Side-chain changes in a minibinder against a Clostridium nucleoside kinase

The target was a nucleoside kinase from Clostridium.

Target sequence: MRRVLLILKPTIVERKLIGKVLSFYEGSGFRIEDLKITKLYELENVINDDVMKKVGMNFGLENRVVIVVLLYDNFNLNFEELKSELKIYLNTINGNSEGNEIYMSYNEDVNEVIEVLFPKVSKFAFKGSKATSV

Starting binder sequence: DDEEEERAREFRRRYRRYFRRYYRAYRRYRRAADDNDEDDDDVRRAYRRYLRAADRYEADAARLEAEFF

Structure prediction before any mutation:
Amino acid sequence: MRRVLLILKPTIVERKLIGKVLSFYEGSGFRIEDLKITKLYELENVINDDVMKKVGMNFGLENRVVIVVLLYDNFNLNFEELKSELKIYLNTINGNSEGNEIYMSYNEDVNEVIEVLFPKVSKFAFKGSKATSV
Amino acid sequence: DDEEEERAREFRRRYRRYFRRYYRAYRRYRRAADDNDEDDDDVRRAYRRYLRAADRYEADAARLEAEFF
């Protein structure tokens, strides 16, 4: 199981598209491990400056974002194709999407960000799914 | 306005300070967990301290927001 971190920028929240975005990812073979709504000033402390610039561009730090942790098990997944499909999907449901309303990360540094943002849930959910869900 | 900007900078500075305290507890836990088995007493103790620090950080952030907004 690989983890993917999503950041749904304030545009998605303002346009009430959170559920539609989640539905896209579940239909693409992802499972939602956890999510939370937070503000950009909390995220500013956790992610690196380059990512923060991309995520926070044109928004005040008090704006809300949704952080999603996804699980995925398909090694053949083409993330560039997924991004292209998402852009088409967003244009279909919302129009005028540039595809930058969602930030997606799947590199090795994702684990620290997830643990810092989800101290109580992601650790127990990972262990619980192996030991206690039976 | 300059006063509002200064308040915003003060808010972010104090918020970041609270986060750094929490992050140090997280790093201590990660170092312990990386060097030992998860069943190790020192790892479990560091984990509990990290979770308590997370609770304190949430409470500190809430109080700070109430003070500034």
């Amino acid at each position: 199981m690989r983890r993917v971190l999503l950041i749904l920028k304030p545009t998605i929240v303002e346009r009430k598209l959170i559920g539609k975005v989640l539905s896209f990812y579940e239909g693409s073979g992802f499972r939602i491990e956890d999510l939370k709504i937070t503000k950009l000033y909390e995220l500013e402390n956790v992610i690196n400056d380059d990512v923060m610039k991309k995520v926070g561009m044109n928004f005040g730090l008090e704006n809300r974002v949704v952080i999603v942790v996804l699980l995925y098990d398909n090694f053949n997944l083409n993330f560039e194709e997924l991004k292209s499909e998402l852009k088409i999907y967003l244009n279909t449901i919302n129009g005028n999407s540039e595809g930058n309303e969602i930030y997606m990360s799947y590199n090795e540094d994702v684990n620290e960000v997830i643990e810092v943002l989800f101290p109580k849930v992601s650790k127990f959910a990972f262990k619980g799914s192996k030991a206690t869900s039976v | 306005d300059d006063e509002e900007e200064e308040r915003a900078r003060e808010f972010r500075r104090r918020y970041r300070r609270y986060f750094r305290r929490y992050y140090r507890a997280y790093r201590r836990y990660r170092r312990a967990a990386d060097d030992n088995d998860e069943d190790d007493d020192d790892v479990r103790r560091a984990y509990r301290r990290y979770l308590r620090a997370a609770d304190r950080y949430e409470a500190d952030a809430a109080r700070l927001e109430a003070e500034f907004f």

All structures and effects on binding described here were predicted by computation, not measured.

Design 1. Y50H scored far below the starting binder, which served as the reference. In the binder's second helix, Tyr50 had hydrogen-bonded to the backbone of target Glu115 and rested against target Pro119. Histidine gave no reliable binding pose, perhaps because its smaller, more polar ring covered the proline poorly.

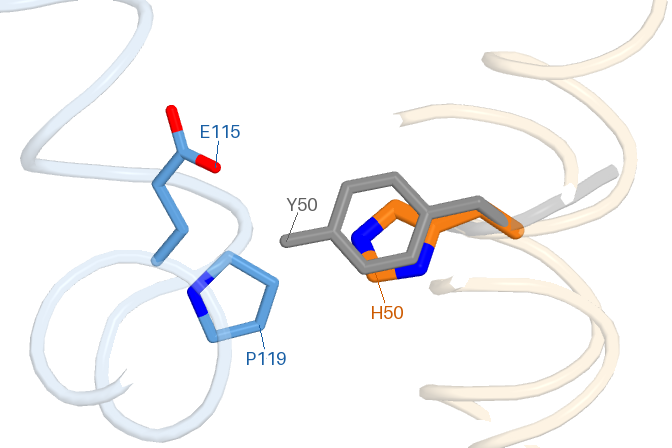
Y50H is overlaid on the earlier pose near Glu115 and Pro119, with the old side chain gray, the new one orange and target residues blue. Only one of the repeated predictions is pictured each time, with dashes for its possible hydrogen bonds; the text counts only contacts that most of the models share.

Design 2. R12F scored below the reference. Arg12, in the binder's first helix, had formed a salt bridge with target Glu44 and lain against target Leu61. Phenylalanine could offer a nonpolar surface but no charge, which may explain why the pose became uncertain.

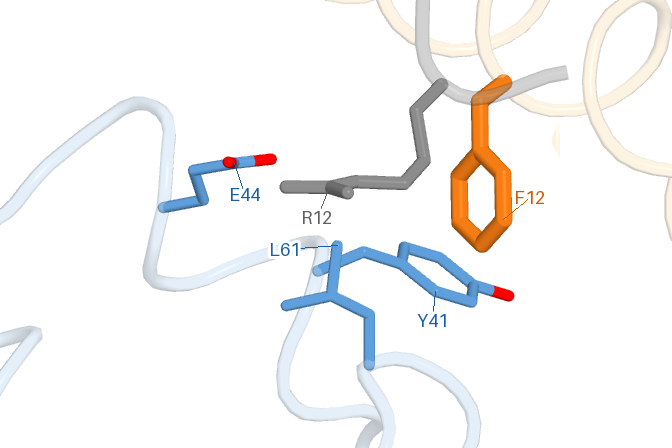
R12F is shown with target Tyr41, Glu44 and Leu61.

Design 3. With L51F, the binder scored below the reference. Leu51, in its second helix, had packed against target Pro119 and Lys120. The variant could not be placed with confidence; a rigid ring may have fitted this loop less well than a branched aliphatic chain.

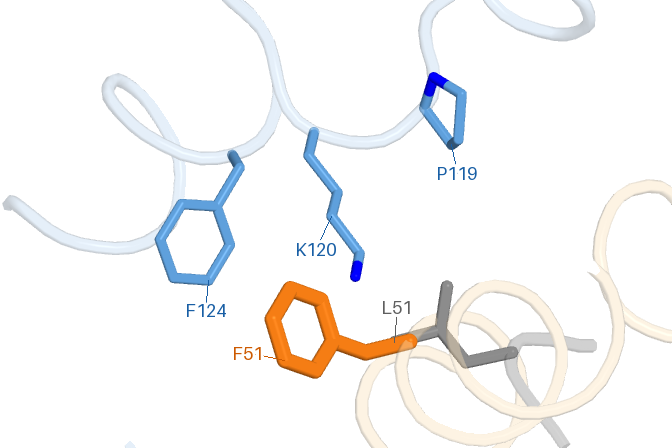
L51F is shown with target Pro119, Lys120 and Phe124.

Design 4. E65L scored about level with the reference and was not kept. Glu65, late in the binder's second helix, had both hydrogen-bonded to and packed against target Tyr41. Leucine retained only the packing, suggesting that the hydrogen bond was dispensable or that nonpolar contact made up for it.

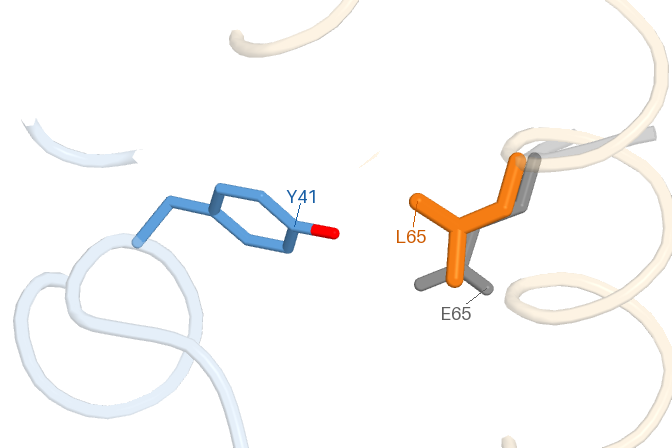
E65L is shown beside target Tyr41.

Design 5. F19H scored far below the reference. From the binder's first helix, Phe19 had contacted target Asn45, Val46 and Val116, bridging two stretches of the target chain. Histidine left no dependable pose, and its polar ring was probably a poor partner for the two valines.

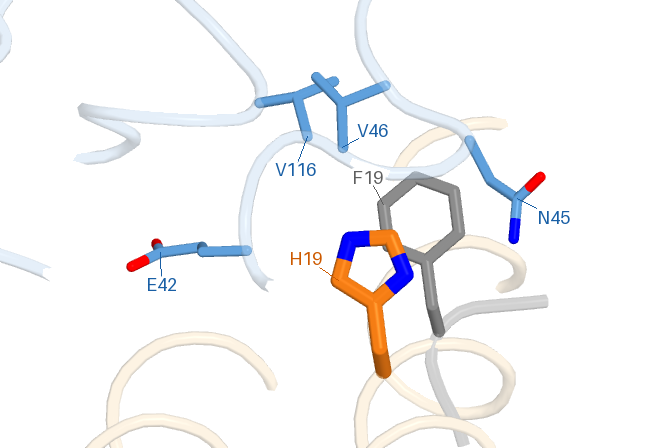
F19H is shown with target Glu42, Asn45, Val46 and Val116.

Design 6. R12L scored far below the reference, with no convincing pose. Like phenylalanine, leucine could not reproduce the binder's salt bridge to target Glu44. Both results suggested that hydrophobic contact near target Leu61 was no substitute for arginine's charge and reach.

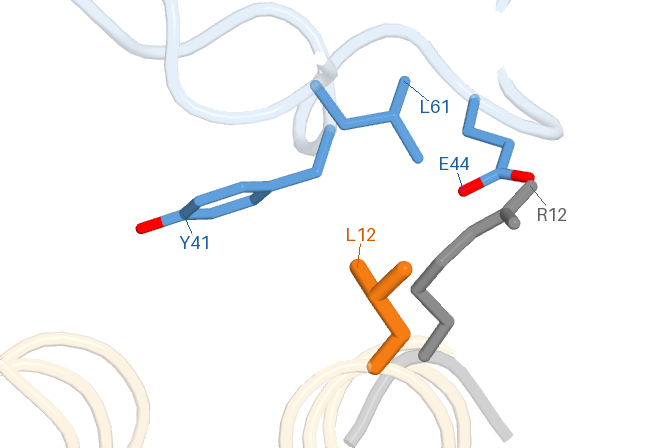
R12L is shown with target Tyr41, Glu44 and Leu61.

Design 7. R16K scored above the reference and replaced it. Arg16, in the binder's first helix, had only grazed target Glu44 and Asn45, while lysine kept the positive charge and brushed Asn45 alone. These faint contacts did not explain the gain.

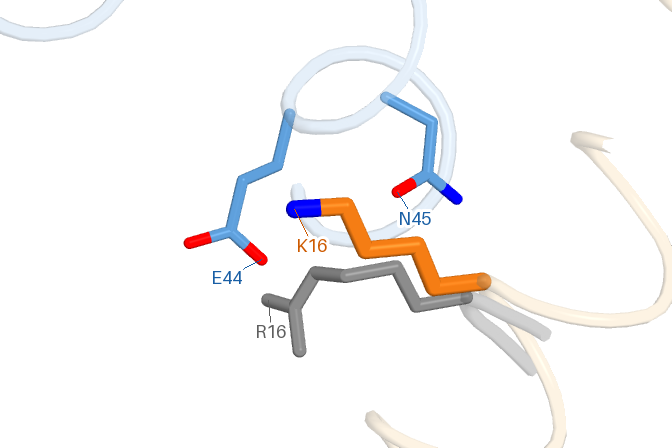
R16K is shown with target Glu44 and Asn45.

Design 8. Together, D34Y, E38G and E65F scored below the reference. At the end of the binder's first helix, Tyr34 gained a hydrogen bond to target Glu115, where aspartate had made no lasting contact. Binder loop position 38 stayed unengaged before and after. Phe65 lost the hydrogen bond to target Tyr41 but packed against it and target Glu62. The added contacts brought no net benefit, and no single change could be blamed.

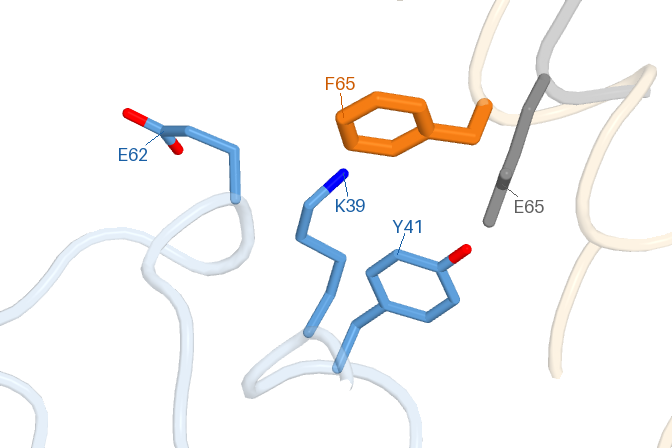
E65F is shown with target Lys39, Tyr41 and Glu62.

Design 9. The combination of Y22W, R27Y and D37N scored far below the reference and yielded no trustworthy pose. In the binder's first helix, Tyr22 had packed on target Val116 and hydrogen-bonded to its backbone, while Arg27 had formed a salt bridge with target Glu112. Asp37, in the binder's loop, had no stable contact. Losing the hydroxyl or the positive charge could have been responsible, but neither was tested alone.

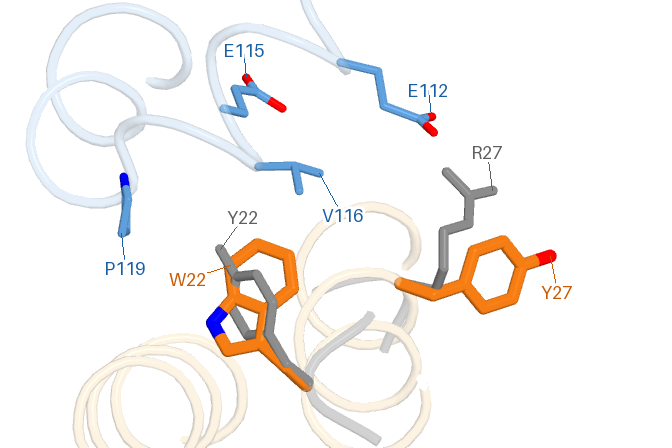
Y22W and R27Y are overlaid on the earlier pose near target Glu112, Glu115, Val116 and Pro119.

Design 10. R30S, Y50F and F69M together scored far below the reference, leaving the pose unresolved. The changes removed two polar links to target Glu115: the salt bridge from binder Arg30 and the bond from binder Tyr50's hydroxyl to its backbone. The binder's terminal Phe69 had made no consistent contact. Weaker anchoring at Glu115 was a plausible cause, though the effects could not be separated.

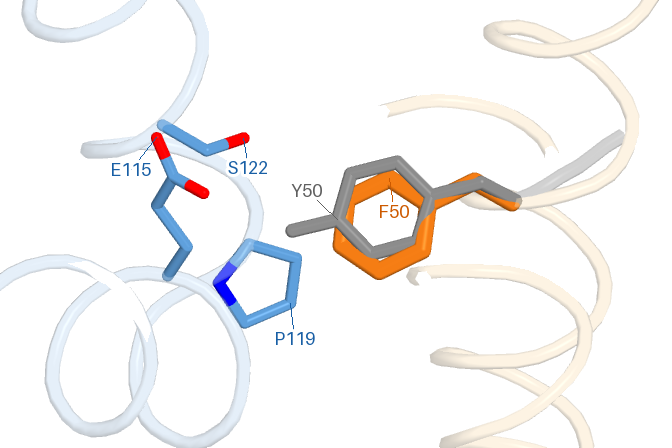
Y50F is overlaid on the earlier pose near target Glu115, Pro119 and Ser122.

Design 11. L51A scored below the reference. Binder Leu51 had rested on target Pro119, whereas alanine met target Val121 in a shifted pose, and distant binder Glu65 lost its packing on target Tyr41. With phenylalanine also disfavored, position 51 appeared to need a medium-sized side chain to seat the helix.

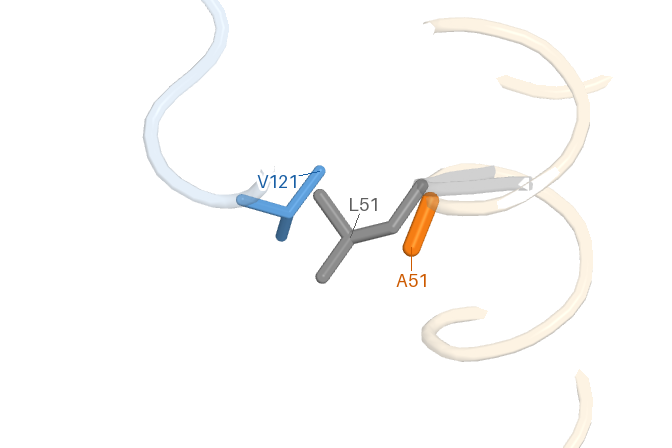
L51A is shown near target Val121, with the old binder overlaid on the new pose.

Design 12. Y26K scored far below the reference. Tyr26, in the binder's first helix, had lain across target Glu112, Glu115 and Val116 and hydrogen-bonded to Glu115. Lysine produced no reliable pose despite the nearby acids, suggesting that a complementary charge could not replace the ring's broad packing and its hydroxyl.

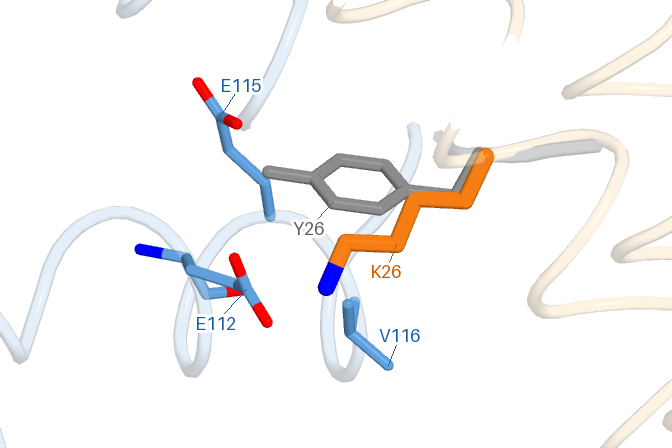
Y26K is overlaid on the earlier pose near target Glu112, Glu115 and Val116.

Design 13. Y50W scored above the reference and was carried forward alongside R16K. Binder Trp50 gave up tyrosine's hydrogen bond to the backbone of target Glu115 and packed against both Glu115 and target Pro119. The bond was therefore not essential; the larger aromatic surface probably compensated in a way histidine's small ring could not.

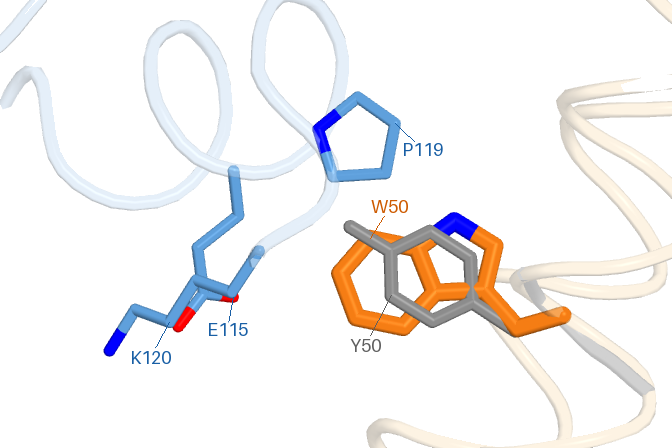
Y50W is shown with target Glu115, Pro119 and Lys120, with the old binder overlaid on the new pose.

Design 14. Y15L, E38D and Y47F together scored above the reference, and all three were kept. In the binder's first helix, Tyr15 had contacted target Tyr41 and Glu42, while leucine touched only Tyr41. Binder position 38 still had no lasting partner, and binder position 47 traded a marginal contact with target Lys123 for one with Pro119. New packing appeared between binder Phe11, Arg12 and Lys16 and target Leu61, Glu44 and Asn45, respectively. The smaller leucine may have let the helix settle closer, although this design did not isolate its effect.

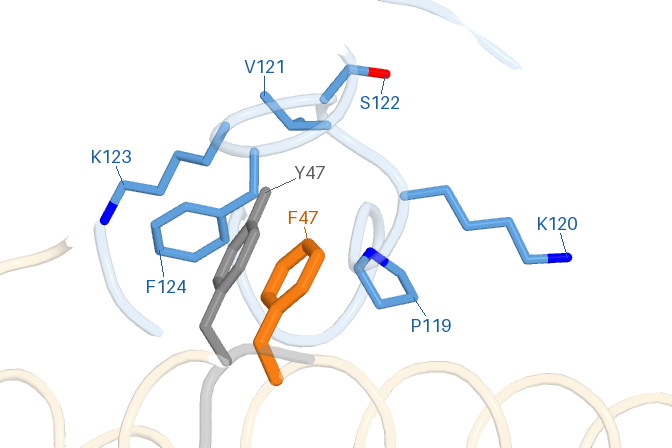
Y47F is shown with the target stretch from Pro119 to Phe124.

Design 15. L15F scored far below the reference. Binder Phe15 touched target Tyr41 and Glu42, as tyrosine had, and the packing just gained by binder Phe11, Arg12 and Lys16 disappeared. This supported the inference that an aromatic ring here, with or without a hydroxyl, kept neighboring side chains from closing onto the target.

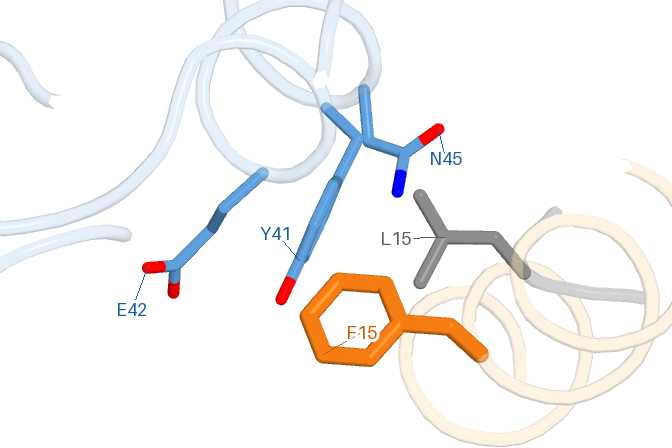
L15F is shown with target Tyr41, Glu42 and Asn45.

Design 16. With F19M, the binder scored far below the reference and had no credible pose. Methionine was nonpolar but flexible, and lacked the flat face that binder Phe19 had presented to target Asn45, Val46 and Val116. Taken with the histidine result, this suggested that both shape and hydrophobicity mattered.

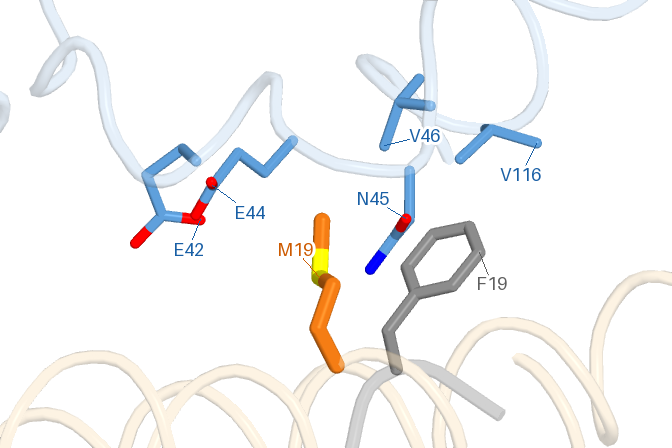
F19M is shown with target Glu42, Glu44, Asn45, Val46 and Val116.

Design 17. F19Y, R30K and E65N in combination scored far below the reference, without a dependable pose. Binder Tyr19 added a hydroxyl to the ring that had met the target's valines, and Lys30 shortened the side chain that had paired with target Glu115. Binder Asn65 removed the charge of Glu65, which by then formed a salt bridge with target Lys39, hydrogen-bonded to target Tyr41 and packed on it and target Glu62. Any of the three could have contributed.

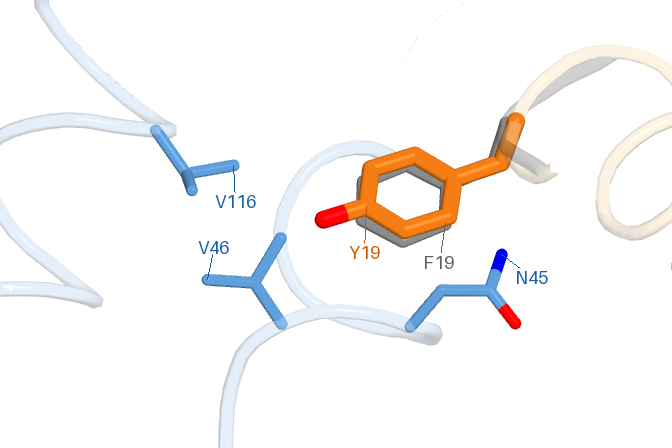
F19Y is overlaid on the earlier pose near target Asn45, Val46 and Val116.

The best overall was design 14, carrying Y15L, R16K, E38D, Y47F and Y50W. It scored far above the starting binder, and its interface was predicted with confidence.

Final binder sequence: DDEEEERAREFRRRLKRYFRRYYRAYRRYRRAADDNDDDDDDVRRAFRRWLRAADRYEADAARLEAEFF

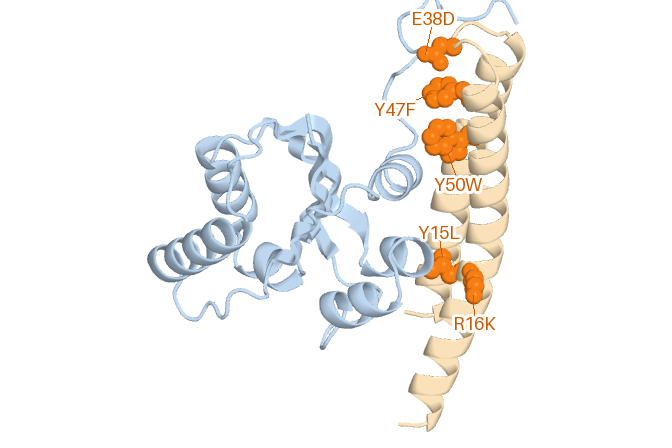
The final complex is shown with the target pale blue, the binder pale orange and the side chains that differ from the start as orange spheres.

The predictions favored a first helix with phenylalanine at binder position 19 against target Val46 and Val116, tyrosine at 26 across target Glu112, Glu115 and Val116, and arginine at 12 paired with target Glu44. Compact leucine was preferred at binder position 15, beside target Tyr41, and lysine over arginine at 16. Binder Tyr22, Tyr23, Arg27 and Arg30 supplied hydrogen bonds and salt bridges to the target's Glu112 to Val116 stretch, though none was tested alone.

On the second helix, the predictions favored covering target Pro119 with a large aromatic at binder position 50, best as tryptophan, and a medium aliphatic chain at 51. Binder position 65 tolerated leucine in an early design. They argued against removing the charge at 12, an aromatic ring at 15, histidine or methionine at 19, lysine at 26, histidine at 50, and either phenylalanine or alanine at 51.